# Reading a nanobody interface, swap by swap

The target is the glyoxalase/bleomycin resistance protein/dioxygenase of Streptococcus gallolyticus.

Target sequence: MKSISQIMLYVEDTEKCATFWVEKIGFTLKQTMLGPAETTAFVLVPQADSETAIVLLNKRAVAEYSPEVNLETPSLMFSCDDVKQTRENLTRLGVVVGDIVQIGNVLTCNFCDPEGHYFAFSESK

Starting nanobody, numbered sequentially along the chain: QVQLQESGGGLVQAGGSLRLSCAVSGISGPIDAYYWYRQAPGKQRELVAIIVGDRATFYADSAKGRFTISRDNTKNTVYLQMDNLKPEDTAVYYCNAYSSGSRYWGQGTQVTVSS

This is the structural model for those sequences.
Amino acid sequence: MKSISQIMLYVEDTEKCATFWVEKIGFTLKQTMLGPAETTAFVLVPQADSETAIVLLNKRAVAEYSPEVNLETPSLMFSCDDVKQTRENLTRLGVVVGDIVQIGNVLTCNFCDPEGHYFAFSESK
Amino acid sequence: QVQLQESGGGLVQAGGSLRLSCAVSGISGPIDAYYWYRQAPGKQRELVAIIVGDRATFYADSAKGRFTISRDNTKNTVYLQMDNLKPEDTAVYYCNAYSSGSRYWGQGTQVTVSS
């Protein structure tokens, strides 16, 4: 094993969520794939050269095709340069965001996708 | 009623260009994605290009570097600019729009590339 290459996010509406990640969070569409039941899977990266991608998959199609898969949303922490500025930008774009909190030595903030899934970001150094 | 009206197909010589348009009417919500597909006689329908949101694009290998998908949200219209056309690009081209959980298909427009 070398690294995590893909993290699957199982969602009800893959096109709507893909639009959110691209337009609000600033991800890039790297690729599309055929998902279960002829659904479209979207491979999204924060930067073109990123080694780790998010893959949006249709939740109901995966449940039917692969009933053993855990469909729950994982807790993900994204890195950013400036938590305050990132929160301000997301707010301007209409993203639901939480308060900035300090955990250990770093500032963190939560944000919400269109389906009520929460993720976090923190400053990297 | 939702309608997708494709236009811009036709007969063109190899090396030429065409611009396909697909105008969408009757949708009240945002259009999250547009797709272009094509189907040649005796072949399965294949993806050509996608635009997700306003600017995120992906192209099939056969289209990369020659085709460009774009959209004009004021007209609810998606475009496919096709340059350096080859005889193997001959197909019926279909647009697809995804909005509010539903997919909508156009009737298709014929593109014929002669050598």

All structures and changes in binding here are computed, not measured.

## 1. T57I

Is binding better after T57I, in the binder's CDR2, or not?

Prediction: Not. It's worse, so the starting design stays the reference.

Both threonine and isoleucine only graze target Leu29. Elsewhere, binder Val52 gains contact with target Glu15 and binder Arg55 bonds to target Glu23, but binder Asp32 loses its packing against target Glu15 and Lys16 and its backbone hydrogen bond to Thr19. Those losses may outweigh the gains.

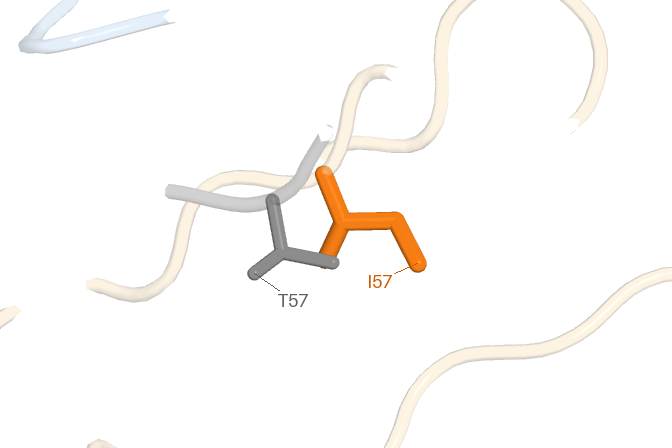
T57I, with the old side chain gray and the new one orange; target residues, otherwise blue, are too distant to appear. In every panel, a dashed line is a polar contact in that particular model; the discussion ignores those that don't recur across predictions.

## 2. V52L

Is the V52L mutant likely to gain or lose affinity?

Prediction: Likely to lose it.

In CDR2, valine rests against target Ala18 and Phe42. Leucine also reaches Glu15 and Thr19, but binder Asp32 again loses its packing and backbone bond. The longer side chain may push CDR1 off the target's helix.

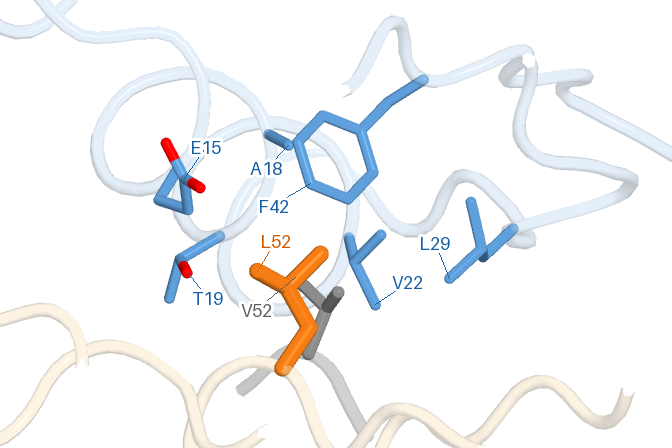
V52L among target Glu15, Ala18, Thr19 and Phe42.

## 3. Y35F, D54E, Y98W

Might the mutant combining Y35F, D54E and Y98W bind more poorly?

Prediction: Yes, far more poorly.

No reliable bound arrangement emerges. In the reference, binder Tyr35 hydrogen-bonds to target Glu15 and Thr40, binder Tyr98 to target Asp13, and binder Asp54, through its backbone, to target Glu23. Removing both tyrosine hydroxyls could be costly, though no single swap can be blamed.

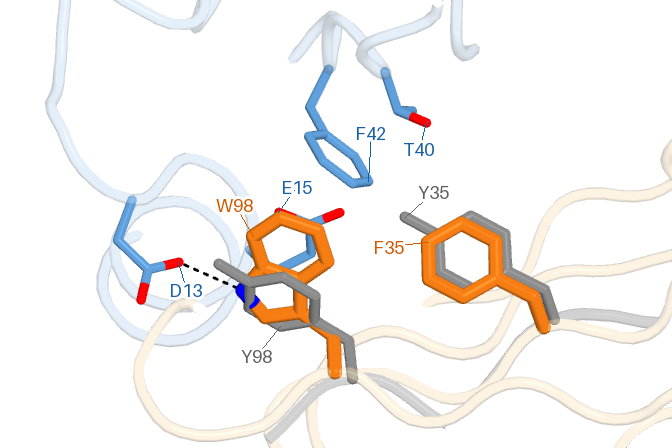
Y98W and Y35F with target Asp13, Glu15, Thr40 and Phe42.

## 4. D32Y

What's the binding verdict on D32Y?

Prediction: Favorable, with stronger binding. This mutant becomes the reference.

The CDR1 aspartate lies against target Glu15 and Lys16 and hydrogen-bonds to Thr19. Tyrosine gives up that bonding and packs against all of these helix residues. It probably helps by offering a broad ring and removing a negative charge beside Glu15.

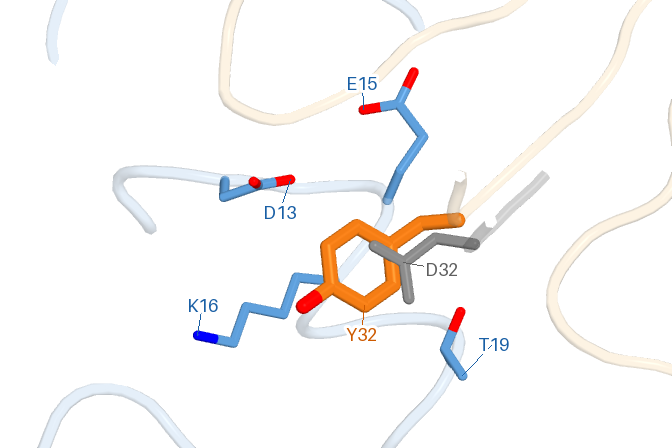
D32Y beside target Glu15, Lys16 and Thr19.

## 5. Y32L, D54L, R103P

Do Y32L, D54L and R103P together make a stronger binder or a weaker one?

Prediction: A much weaker one.

The mutant cannot be placed with confidence. It loses the ring against the target's helix, the aspartate beside target Glu23, and a CDR3 arginine that brushes target Glu15 and Thr40. Proline might also distort the loop, but the effects cannot be separated.

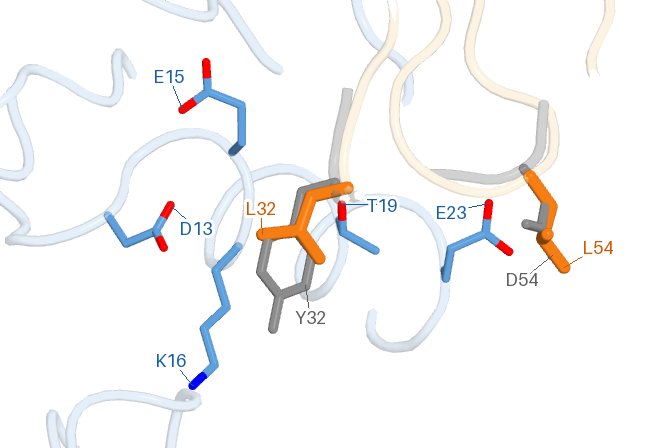
Y32L and D54L with target Glu15, Lys16, Thr19 and Glu23.

## 6. A33L, I50V, G53R

Would you expect A33L, I50V and G53R to help the binder engage?

Prediction: No, they should hinder it severely.

The binding geometry becomes uncertain. In the reference, binder Ala33 and Ile50 touch target Glu15 and Thr32 respectively, and binder Gly53 bonds through its backbone to target Thr19. Leucine and arginine may overfill spaces suited to small residues.

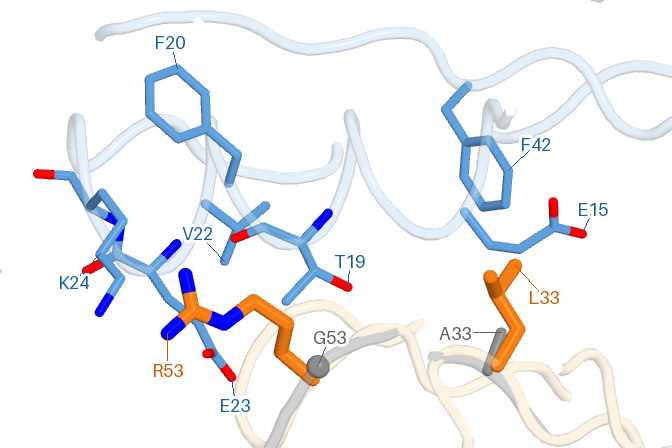
G53R and A33L laid onto the reference pose, near target Glu15, Thr19, Val22 and Glu23.

## 7. Y35F, F58I, G101W

Is binding better after Y35F, F58I and G101W, or not?

Prediction: Not. It's far worse.

No dependable complex is found. Before the swaps, binder Phe58 lies on target Gln31 and Thr32, and binder Gly101 skims target Asp13. Both mutants containing Y35F fare badly, which casts suspicion on the missing hydroxyl without isolating it.

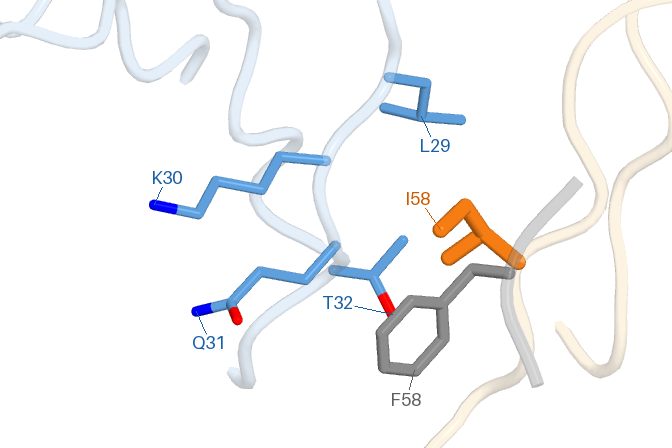
F58I beside target Leu29, Lys30, Gln31 and Thr32.

## 8. F58L, Y98K, G101R

Is the mutant with F58L, Y98K and G101R likely to gain or lose affinity?

Prediction: Likely to gain it. All three swaps join D32Y in the reference.

Binder position 58 shifts along a target strand, from Gln31 and Thr32 to Leu29, Lys30 and Gln31. In CDR3, Lys98 keeps tyrosine's contact with target Glu15 and adds a salt bridge to Asp13. Binder Ile50 and Val52 pick up target Phe42 and Leu29, respectively.

Together, these gains seem to outweigh two possible costs: binder Arg101 sits near the like-charged target Arg60, and binder Tyr35 loses its bond to target Thr40.

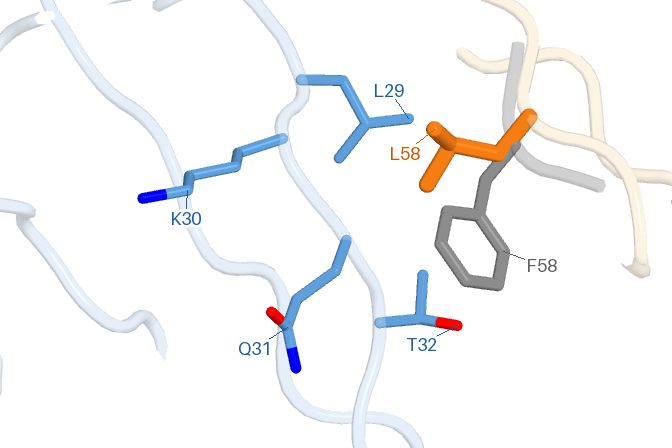
F58L beside target Leu29, Lys30, Gln31 and Thr32.

## 9. Y35H

Might Y35H be expected to weaken binding?

Prediction: Yes, greatly.

Binder Tyr35 hydrogen-bonds to target Glu15, whereas histidine hardly reaches it. Binder Gly53 also loses its backbone bond to target Thr19. Tyrosine's length and hydroxyl appear to anchor this region.

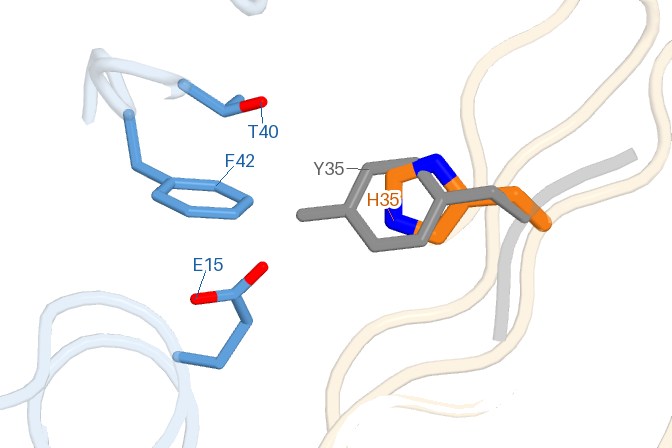
Y35H with target Glu15, Thr40 and Phe42.

## 10. Y32Q, D54H, A56Y

What's the verdict on Y32Q, D54H and A56Y together?

Prediction: Unfavorable, with much weaker binding.

The mutant has no trustworthy placement. It replaces the ring on the target's helix, the aspartate at target Glu23, and an alanine tucked against target Val22 and Leu29. Lost packing and crowding are both plausible causes.

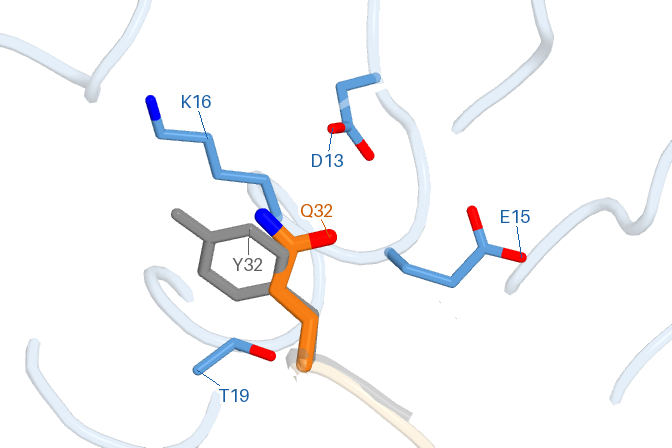
Y32Q laid onto the reference pose, near target Glu15, Lys16 and Thr19.

## 11. A56G

Is the A56G mutant a stronger binder than the reference, or a weaker one?

Prediction: Neither; it binds about equally, and the reference keeps Ala56.

Without the methyl group, contact with target Val22 and Leu29 fades, and binder Val52 also leaves Leu29. Binder Arg55 gains a salt bridge and a backbone hydrogen bond to target Glu23, which may compensate.

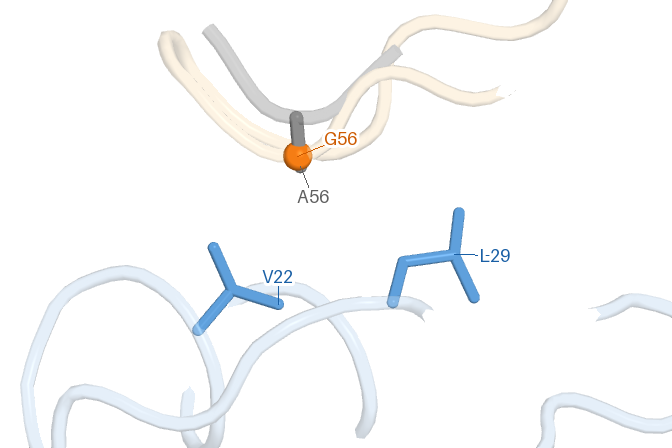
A56G beside target Val22 and Leu29.

## 12. R101F

Would you expect R101F to help the binder engage?

Prediction: No, it should hinder engagement.

The swap removes a positive charge near target Arg60, but phenylalanine finds no lasting partner. The contacts don't explain the decline; an exposed hydrophobic ring is one possibility.

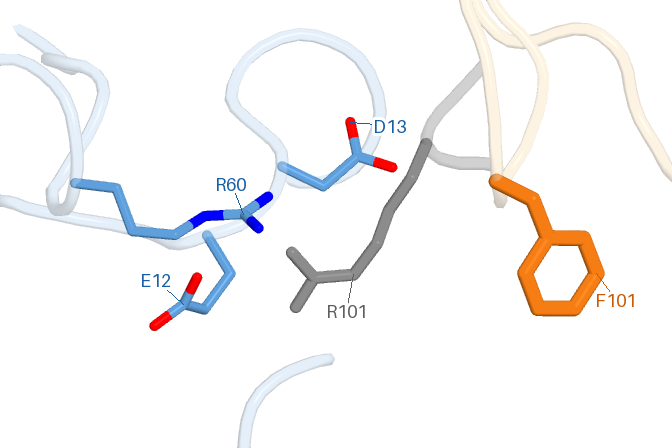
R101F with target Glu12, Asp13 and Arg60.

## 13. D54G

Is binding better after D54G, or not?

Prediction: Not. It's worse.

Glycine keeps the backbone bond to target Glu23 and removes the neighboring like charge, so the contacts alone suggest a gain. Perhaps glycine makes CDR2 too flexible.

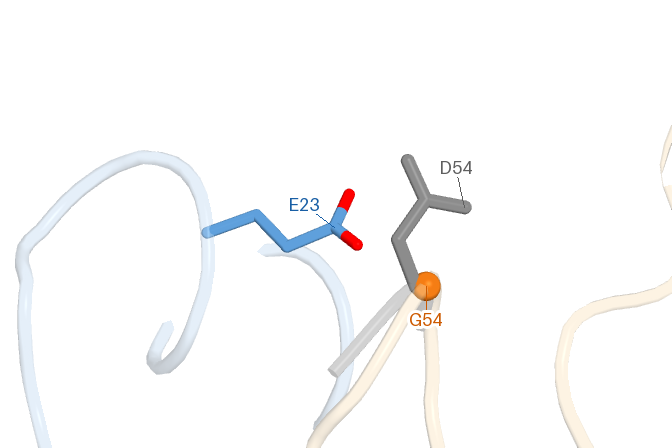
D54G beside target Glu23.

## 14. A33Y

Is A33Y likely to raise or lower affinity?

Prediction: Likely to lower it sharply.

Binder Ala33 fits against target Glu15, while the mutant settles into no convincing position. There is probably no room for a ring here.

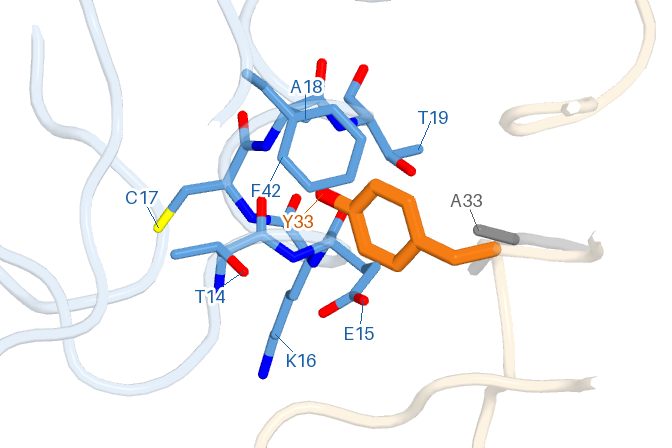
A33Y laid onto the reference pose, near target Glu15, Ala18, Thr19 and Phe42.

## 15. R101Q

Might the R101Q mutant bind more poorly?

Prediction: No; it should bind better. Gln101 enters the reference.

Glutamine makes no persistent target contact, but removes the charge near target Arg60. Phenylalanine does that too and fares worse, so the benefit may depend on keeping this position polar.

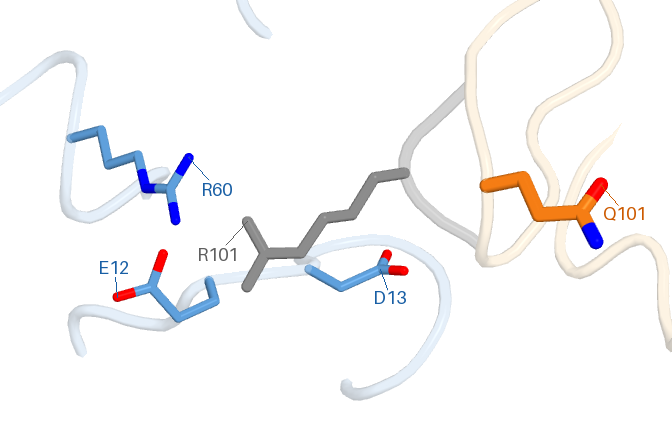
R101Q with target Glu12, Asp13 and Arg60.

## 16. S100F

What's the binding verdict on S100F?

Prediction: Unfavorable, with far weaker binding.

This CDR3 serine only brushes target Asp13, yet the mutant yields no credible complex. So light a contact hardly explains the loss; the bulky ring may disturb the loop.

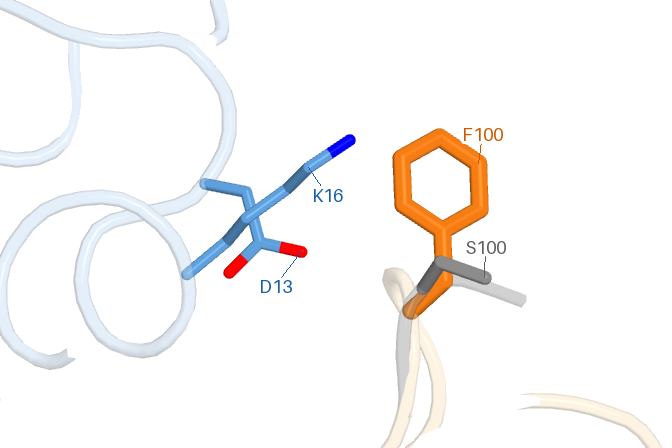
S100F near target Asp13 and Lys16.

## 17. Y32D

Does Y32D make a stronger binder or a weaker one?

Prediction: A much weaker one.

Binder Tyr32 covers target Glu15, Lys16 and Thr19, with a backbone bond to Thr19. Restoring aspartate leaves the complex unresolved. The starting design accommodates aspartate, so the intervening swaps may have increased reliance on tyrosine.

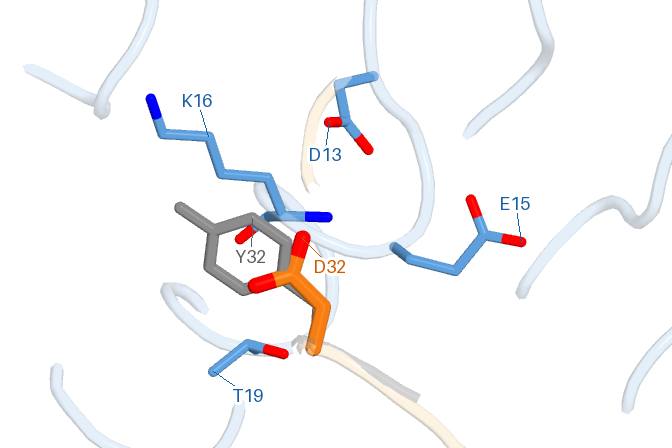
Y32D laid onto the reference pose, near target Asp13, Glu15, Lys16 and Thr19.

## What this target wants

The best design carries D32Y, F58L, Y98K and G101Q. It is predicted to bind far better than the start, with a confidently modelled interface.

Its sequence: QVQLQESGGGLVQAGGSLRLSCAVSGISGPIYAYYWYRQAPGKQRELVAIIVGDRATLYADSAKGRFTISRDNTKNTVYLQMDNLKPEDTAVYYCNAKSSQSRYWGQGTQVTVSS

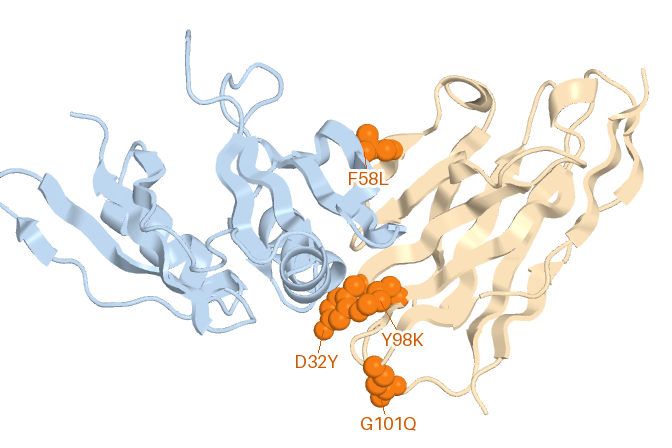
The final complex, with the target pale blue, the binder pale orange and side chains that differ from the start as orange spheres.

Against the target's helix, the predictions favor tyrosine at binder position 32 for packing, small alanine at 33, and tyrosine at 35 to hydrogen-bond with target Glu15. Positive charges at binder Lys98 and Arg103 pair with target Asp13 and Glu15.

In CDR2, the favored design sets nonpolar Ile50, Val52, Ala56 and Leu58 against target Ala18, Val22, Phe42 and the strand from Leu29 to Thr32. Binder Gly53 and Asp54 supply backbone bonds to target Thr19 and Glu23. Binder position 56 tolerates glycine, and 101 does best with neutral, polar glutamine. The support for Leu58 and Lys98 comes only from a combined mutant.

In the binder, the predictions argue against aspartate at 32, histidine at 35, aromatic rings at 33, 100 or 101, leucine at 52, glycine at 54 and isoleucine at 57.